The target was a bacterial AraC-type DNA-binding protein.

Target sequence: MDIEKELQKQLIEERDSSVFRLSYEREIDFYDMISRGDIESLTKLISDSSNSAASRKGVLSDNDLTNSKYHAIIMIALVSRFCIEAGMDVLVSYSLSDIYIRKIDKAKTVAEADAIAASAATDYCFRMHESIKKSVVSRHVVLAIEYIRSHIHENLTVENLAEALSLNSSYLSKLFKQEMGTTVSRYIRDQKISIACNMLRHLDDSSLNIANYLGFSSQSHFIQVFKKETGMTPEEYRRKHYHKSWIGGKEDPKPPIR

Starting nanobody, numbered sequentially along the chain: QVQLVESGGGSVQPGGSLRLSCVVSGYTSGKFLHGWFRQVPGKGLEWVSGIIVFSDNKYYADSVKGRFTISQDNAKNTVYLQMNSLKPEDTAMYYCAAFNFSASSLSGRTYWGKGTQVTVSS

Predicted complex (target, then binder):
């Protein structure tokens, strides 16, 4: 019963106040911007100081420092939850919130507590930004590898690969090197040589037919690349490694299936 | 009253370097977030970099990451932006900003400098 009386008193005081409570929508927009990693929108929201003095959250303590700590802690807890819902690892998010809340506990001034809260909001936002960017980056590399695999028989270049994926060729080259540790051109060559080795071990195809199948410009070029990569010519490799089935015919190589 | 005064702008060729400074005066206490923003003529304001005064945590826009470095000297009330490997698209008016924040309103107030021009051209 005491809580109900206090609630009614609080509702009357809020109605009579000239200071408006921060709207639910504005509060949710703040957490949502952080969870999307939207640095630009968050920066604008914080920078837009119009009427901030006209609305605020409730008073939770008669002590100003304690009140600021409570609001900072609540903000961090909700930011943590929104980021988990947006894909942040649960343990990482809870660990971050614990770290920042312990720093707020030790704060000696309102300005310090608010600065720690701002630091926490910023840190969550940038982590979400990098996580989303990294996810898109990894998908671009996966799509590139899949395209290379299914089109290995063609004369692939960085430029036509980038065009097929609707990416800038300089961007794709940089991204692929970062993720794979090797250039696109080197990767394609390595994949073609791997296939050639398998064909030489298991099939009777001539070096000319293998070169044509793998999209090399000439048999001579194929032989040079093969020797550079394996230390021996295709014919030497076949002599050393050929393993033909007893009865099995050979069949024409088939393109990879996606 | 909080005042911010930028300096260190100028003209450089592509690939050059500049160091911007922002002297902050009149702030009475607390650990503000400081930022650098830029505006290309006819374009909107773009965030460049930020530093948390209390923790020294540093943040960068993707377009400048690896080329720009923000730092602070609290004894001199000064925030710096070291700009290396400058490109023509970095040409803009650069503004220093100081922020306060209130968790009780999820908002803050921004104090702006007058700006310093950076021009990158051959």
């Amino acid at each position: 019963m005491d809580i109900e009386k206090e609630l009614q008193k609080q509702l009357i005081e809020e109605r009579d106040s000239s200071v408006f409570r921060l709207s639910y929508e504005r509060e949710i927009d703040f957490y949502d911007m952080i969870s999307r990693g939207d640095i630009e929108s968050l920066t604008k929201l914080i920078s837009d100081s119009s009427n901030s003095a006209a609305s605020r959250k409730g008073v939770l303590s008669d002590n100003d420092l304690t009140n600021s700590k409570y609001h900072a802690i609540i903000m961090i807890a909700l930011v943590s939850r929104f980021c988990i819902e947006a894909g942040m690892d649960v343990l990482v998010s809870y660990s971050l919130s614990d770290i920042y809340i312990r720093k707020i506990d030790k704060a000696k001034t309102v300005a310090e507590a608010d600065a720690i809260a701002a630091s926490a909001a910023t840190d969550y936002c940038f982590r979400m930004h990098e996580s989303i960017k990294k996810s898109v980056v990894s998908r671009h590399v996966v799509l590139a590898i899949e395209y290379i695999r299914s089109h290995i028989h063609e004369n692939l270049t960085v430029e036509n690969l980038a065009e097929a994926l609707s990416l800038n060729s300089s961007y794709l080259s940089k991204l692929f090197k970062q993720e794979m540790g090797t250039t696109v051109s080197r990767y394609i060559r390595d994949q073609k040589i791997s296939i050639a080795c398998n064909m030489l071990r298991h099939l009777d195809d001539s070096s000319l037919n293998i070169a044509n199948y793998l999209g090399f410009s000439s048999q001579s070029h194929f032989i040079q690349v093969f020797k550079k990569e394996t230390g021996m010519t295709p014919e030497e490799y076949r002599r050393k490694h050929y393993h033909k089935s007893w009865i099995g015919g050979k069949e024409d190589p088939k393109p990879p299936i996606r | 009253q909080v005042q911010l005064v930028e300096s260190g702008g100028g003209s450089v060729q592509p690939g050059g370097s500049l160091r911007l400074s922002c002297v902050v005066s009149g702030y009475t206490s607390g650990k503000f977030l400081h930022g650098w923003f830029r505006q290309v003529p006819g374009k909107g304001l773009e965030w460049v970099s930020g530093i948390i005064v209390f923790s020294d945590n540093k943040y960068y826009a993707d377009s400048v990451k690896g080329r720009f470095t923000i730092s602070q000297d609290n004894a001199k009330n000064t925030v710096y932006l070291q700009m290396n490997s400058l490109k023509p698209e970095d040409t803009a008016m650069y503004y220093c900003a100081a922020f306060n924040f209130s968790a009780s309103s999820l908002s803050g107030r921004t104090y702006w400098g007058k700006g310093t021009q950076v021009t990158v051209s051959s």

All structures and binding outcomes here were predicted by computation, and none was measured.

## Variant 1: p.Tyr59Thr

Tyr59, in the binder's CDR2, lay against target Thr122 and Phe126. Shortening it to threonine was computed to be unfavorable. Thr59 reached only Phe126, which also lost its contact with binder Trp47, suggesting that the aromatic ring had supported a shared packing cluster.

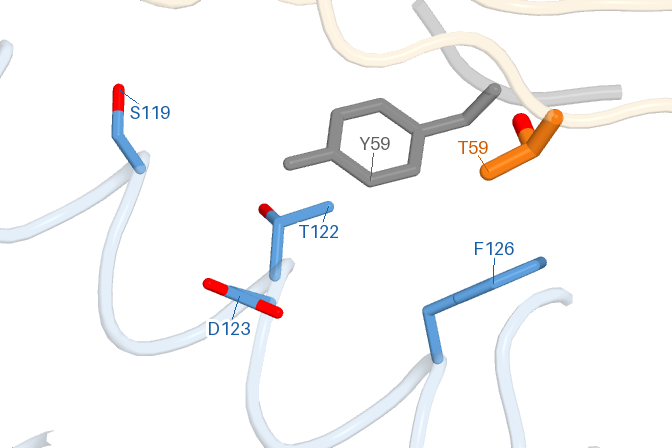
Position 59 in p.Tyr59Thr near target Thr122 and Phe126, with the old side chain gray, the new one orange and target residues blue. The close-ups each come from a single predicted structure, whose polar contacts are dashed; only those that persist from model to model count as bonds in the text.

## Variant 2: p.Ser104Ala

In CDR3, Ser104 touched target His71 and formed a backbone-to-backbone hydrogen bond with target Lys57. Alanine was computed to be neutral, leaving the starting design as the incumbent. Both contacts survived, so the hydroxyl apparently contributed little.

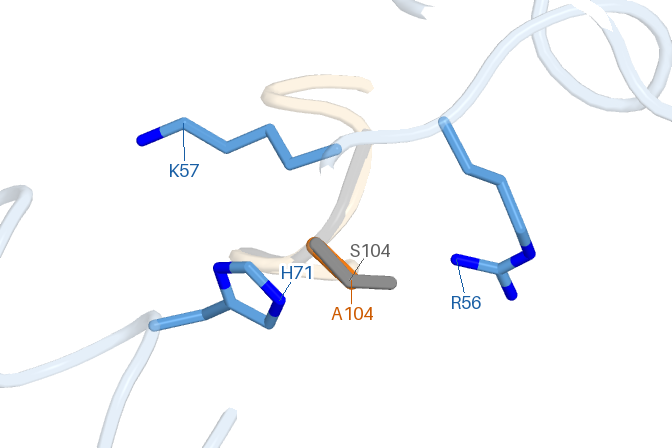
The p.Ser104Ala site beside target Arg56, Lys57 and His71.

## Variant 3: p.Phe101Pro, p.Ser104Leu

Ser104 changed together with CDR3 Phe101, whose ring rested on target Phe30, Met75 and Ala118. The pair was computed to be strongly unfavorable, and no reliable complex emerged. Proline removes the ring and restricts the backbone, a plausible cause, although the bulkier Leu104 may have contributed.

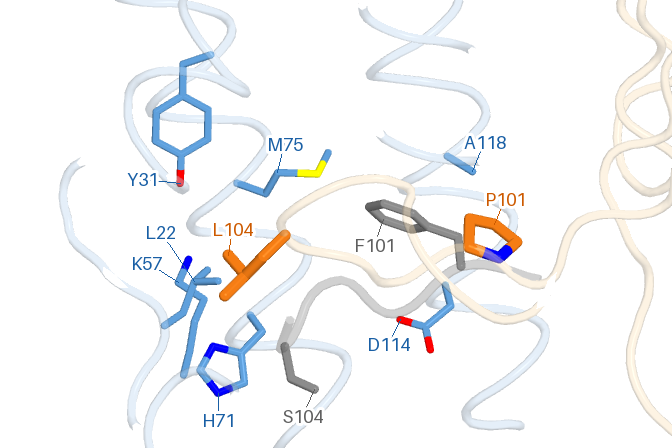
The p.Phe101Pro and p.Ser104Leu variant overlaid on the incumbent's pose, near target Lys57, His71 and Met75.

## Variant 4: p.Ile52Arg, p.Phe101Leu, p.Leu106Asp

Besides Phe101, this variant replaced CDR2 Ile52, which touched target Ser119, and CDR3 Leu106, which nestled among target Leu22, Glu27, Phe30, Tyr31 and Met75. The combination was computed to be highly unfavorable, with no dependable binding orientation. Aspartate would be poorly suited to those largely nonpolar surroundings and could repel Glu27, but its effect was not isolated.

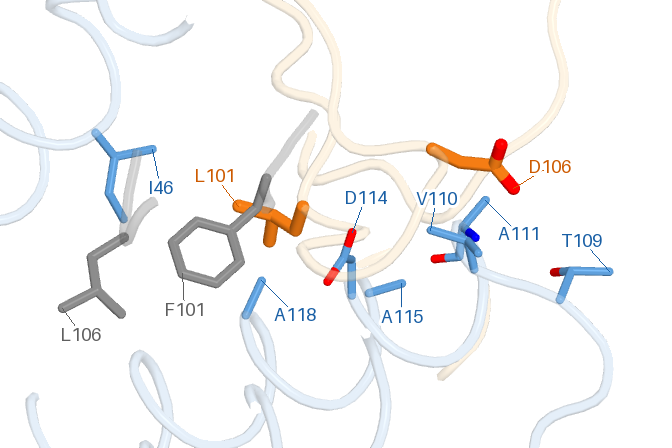
Mutations p.Phe101Leu and p.Leu106Asp superposed on the incumbent's pose, with target Ile46, Asp114 and Ala118.

## Variant 5: p.Ala103Val, p.Ser104Asp

CDR3 Ala103 sat against target His71 and Ala72, its backbone hydrogen-bonded to target Asp114; Ser104 still met His71 and Lys57. Computed to be favorable, the double mutant became the incumbent.

Val103 kept alanine's contacts and added packing against target Met75 and Asp114. Asp104 left His71 but retained the backbone bond, gaining another hydrogen bond to Lys57 and a salt bridge with target Arg56. Fuller packing and an acid facing this basic loop could both have helped.

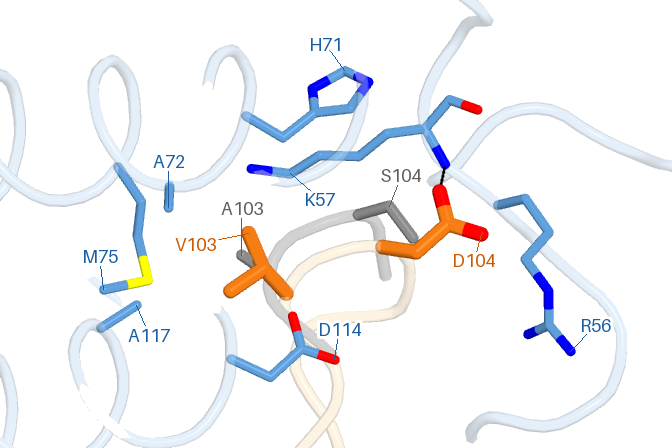
Mutations p.Ala103Val and p.Ser104Asp among target Arg56, Lys57, His71 and Met75.

## Variant 6: p.Gly108Thr, p.Thr110Asp

Further along CDR3, Gly108 only grazed target Ile46 and Ser49, while Thr110 touched target Ser47 and hydrogen-bonded to the Ile46 backbone. This pair was computed to be markedly unfavorable. Thr108 took up both packing and hydrogen bonding with Ile46, but Asp110 made little contact. Placing a charge beside a hydrophobic helix surface may have outweighed those gains.

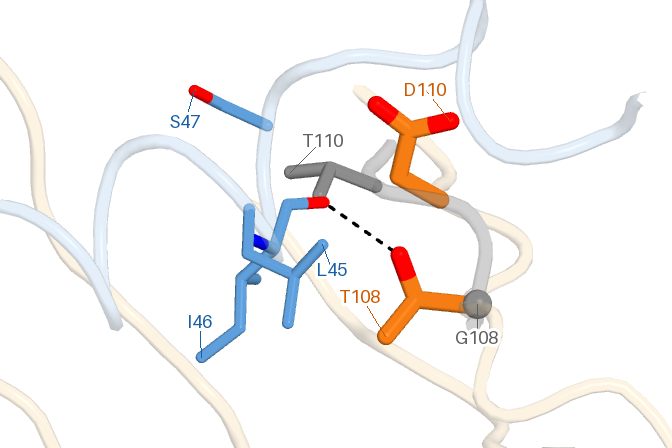
Mutations p.Gly108Thr and p.Thr110Asp next to target Leu45, Ile46 and Ser47.

## Variant 7: p.Phe32Trp, p.Tyr59Gln

CDR1 Phe32 covered target Ala115 and Ala118, and Tyr59 lay on target Thr122 and Phe126. Replacing both was computed to be strongly unfavorable. Trp32 had no stable target contact, perhaps because its larger ring did not fit. Gln59 touched target Ile39 and Phe126 but missed Thr122, and binder Trp47 again parted from Phe126, as in variant 1.

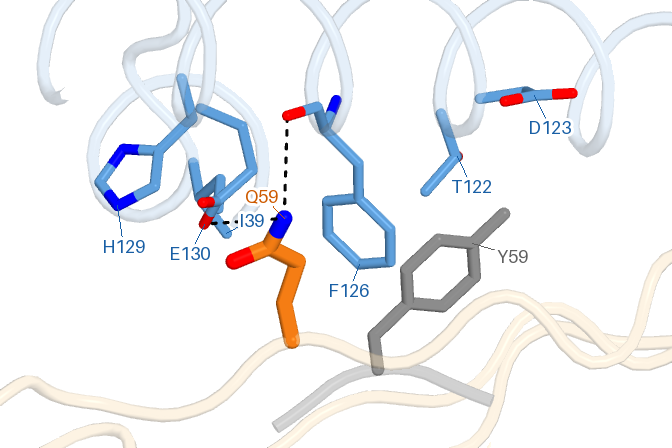
The p.Tyr59Gln site with target Ile39, Thr122 and Phe126.

## Variant 8: p.Ile52Tyr, p.Asp104Ala

Binder Ile52 touched target Ser119, and Asp104 engaged target Arg56 and Lys57. The substitutions were computed to be very unfavorable and left the docking uncertain. Since alanine had been tolerated at 104 in variant 2, crowding by Tyr52 was a reasonable suspect, though losing the aspartate's interactions may also have mattered.

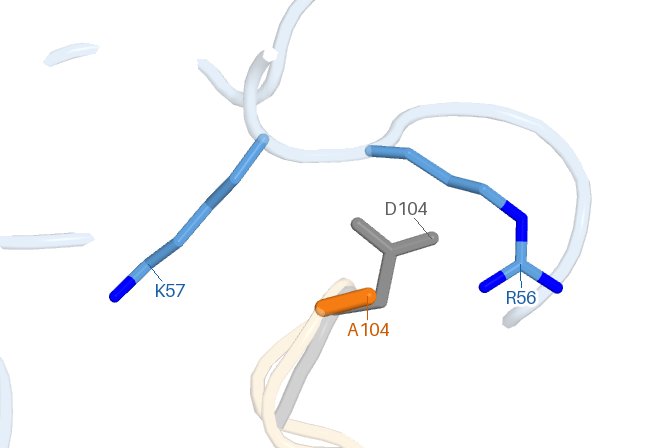
The p.Asp104Ala site beside target Arg56 and Lys57.

## Variant 9: p.Phe99Ser, p.Phe101Thr, p.Ser105Arg

Within CDR3, Phe99 leaned on target Ile46, Phe101 met target Phe30 and Ala118, and Ser105 brushed target Leu22, Arg26, Ser55 and Arg56. The triple mutant was computed to be severely unfavorable, yielding no credible complex. It exchanged two hydrophobic rings for small polar groups and put a positive charge near two arginines; any of these could have been responsible.

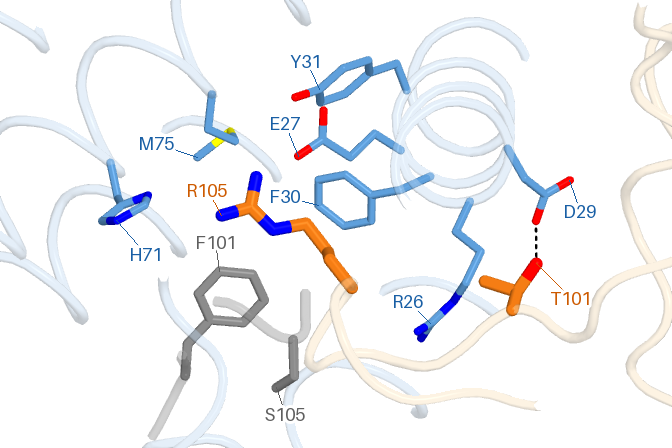
Mutations p.Phe101Thr and p.Ser105Arg near target Arg26, Phe30 and Met75.

## Variant 10: p.Phe32Trp, p.Tyr59Leu, p.Leu106Ile

Binder Phe32 and Tyr59 held the contacts described for variant 7. Leu106 packed among target Leu22, Glu27, Phe30, Lys57 and Met75, with a backbone hydrogen bond to target Arg26. Changing all three was computed to be highly unfavorable, and the binder could not be placed reliably. Positions 32 and 59 had already appeared sensitive, so little could be inferred about isoleucine itself.

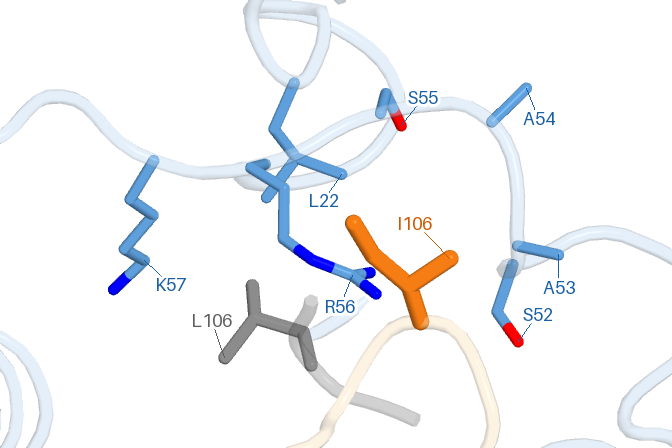
The p.Leu106Ile site overlaid on the incumbent's pose, with target Leu22, Arg56 and Lys57.

## Variant 11: p.Ser102Lys, p.Gly108Val, p.Thr110Ser

CDR3 Ser102 scarcely reached target Asp114, Gly108 skimmed target Ile46 and Ser49, and Thr110 engaged Ile46 and Ser47. Together the mutations were computed to be favorable, and all three were carried forward.

Val108 now packed against Ile46, while Lys102 and Ser110 made only marginal contacts. Elsewhere, binder Phe101 regained target Met75, and Asp104 no longer packed on target Arg56. Added hydrophobic contact was a plausible explanation, but no mutation could be credited individually.

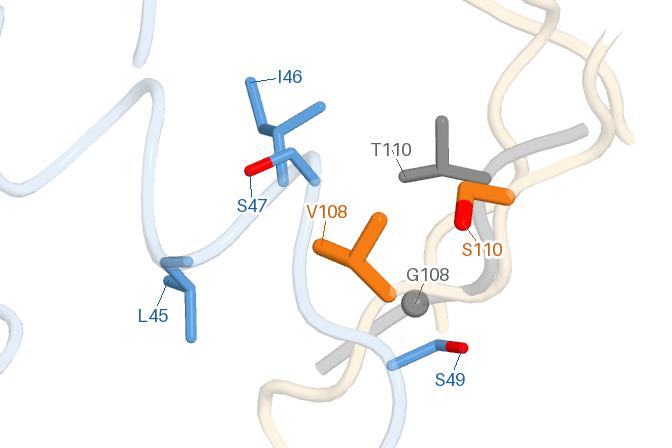
Mutations p.Gly108Val and p.Thr110Ser beside target Leu45, Ile46, Ser47 and Ser49.

## Variant 12: p.Phe99Val

Binder Phe99 rested against target Ile46. The smaller valine was computed to be favorable and joined the incumbent. It preserved that contact, while framework Phe37 gained target Thr43 and Ile46, and binder Val108 reached target Leu45. Trimming the ring probably let neighboring side chains settle closer to the helix.

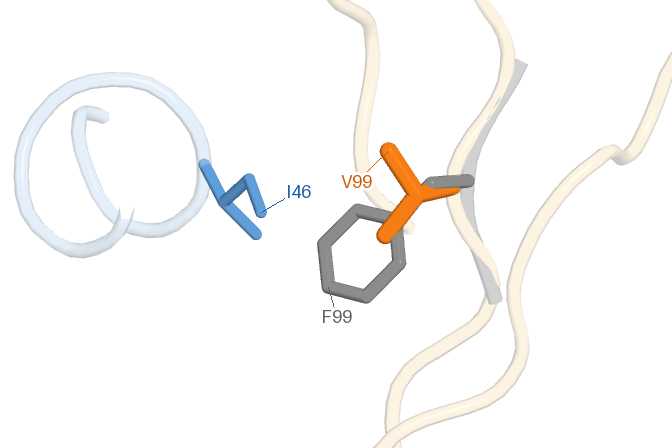
The p.Phe99Val site next to target Ile46.

## Variant 13: p.Val103Gly, p.Asp104Tyr, p.Val108Pro

Binder Val103 filled a site lined by target His71, Ala72, Met75 and Ala117. Asp104 maintained its backbone bond to target Lys57, and Val108 covered target Leu45 and Ile46. This set was computed to be strongly unfavorable, with no trustworthy pose. Glycine would vacate the site, while proline or the bulky tyrosine could have distorted CDR3.

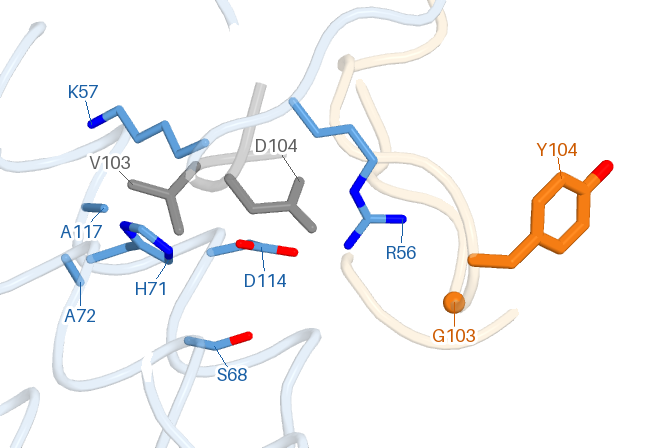
Mutations p.Val103Gly and p.Asp104Tyr superposed on the incumbent's pose, near target Lys57, His71 and Ala72.

## Variant 14: p.Ser29Phe, p.Val108Ile, p.Ser110Leu

CDR1 Ser29 had no persistent target contact. Val108 lay on target Leu45 and Ile46, and Ser110 by now hydrogen-bonded to the Ile46 backbone. Enlarging all three was computed to be very unfavorable.

Phe29 remained unengaged, Ile108 traded Leu45 for a backbone bond to target Ser49, and Leu110 touched Ile46 without the hydrogen bond. Framework Phe37 and Trp112 both lost Ile46, suggesting that extra bulk had pushed them off the helix.

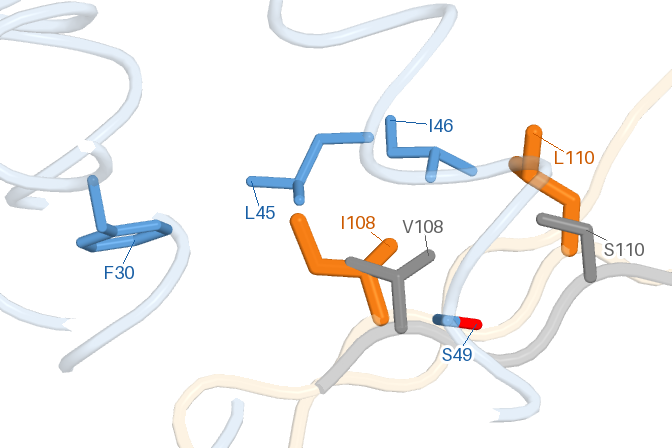
Mutations p.Val108Ile and p.Ser110Leu with target Leu45, Ile46 and Ser49.

## What the predictions favored

Variant 12 was the best design, computed to be far more favorable than the start, with a confidently predicted interface. It carried p.Phe99Val, p.Ser102Lys, p.Ala103Val, p.Ser104Asp, p.Gly108Val and p.Thr110Ser.

Final sequence: QVQLVESGGGSVQPGGSLRLSCVVSGYTSGKFLHGWFRQVPGKGLEWVSGIIVFSDNKYYADSVKGRFTISQDNAKNTVYLQMNSLKPEDTAMYYCAAVNFKVDSLSVRSYWGKGTQVTVSS

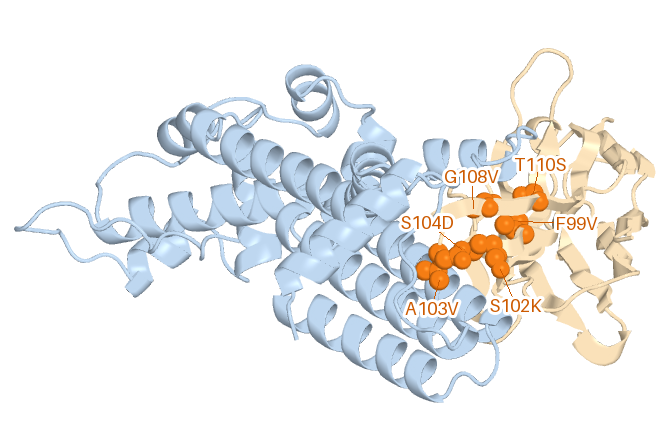
The final complex, with the target pale blue, the binder pale orange and side chains differing from the start as orange spheres.

The predictions favored closely fitted hydrophobic side chains, with CDR3 supplying much of the interface. Binder Phe101 and Leu106 covered target Phe30 and Met75, and Val103 fitted beside target His71 and Ala72. Around target Ile46, compact valines at 99 and 108 and a small hydroxyl residue at 110 left room for framework Phe37 and Trp112. Binder Phe32 covered target Ala115 and Ala118, while Tyr59 and Trp47 shared target Phe126.

Polar contacts completed the modelled interface. Binder Asp104 held target Lys57 through its backbone, and binder Lys102, Asp62 and Lys65 formed salt bridges with target Asp114, Lys133 and Glu130, respectively; none of these bridges was tested alone.

The clearest change to avoid was removing the ring at binder position 59. Evidence from combined mutations also argued against replacing Phe101 or Leu106, enlarging Phe32 or Ile52, putting glycine at 103 or proline in CDR3, and bringing charge or excess bulk against target Ile46.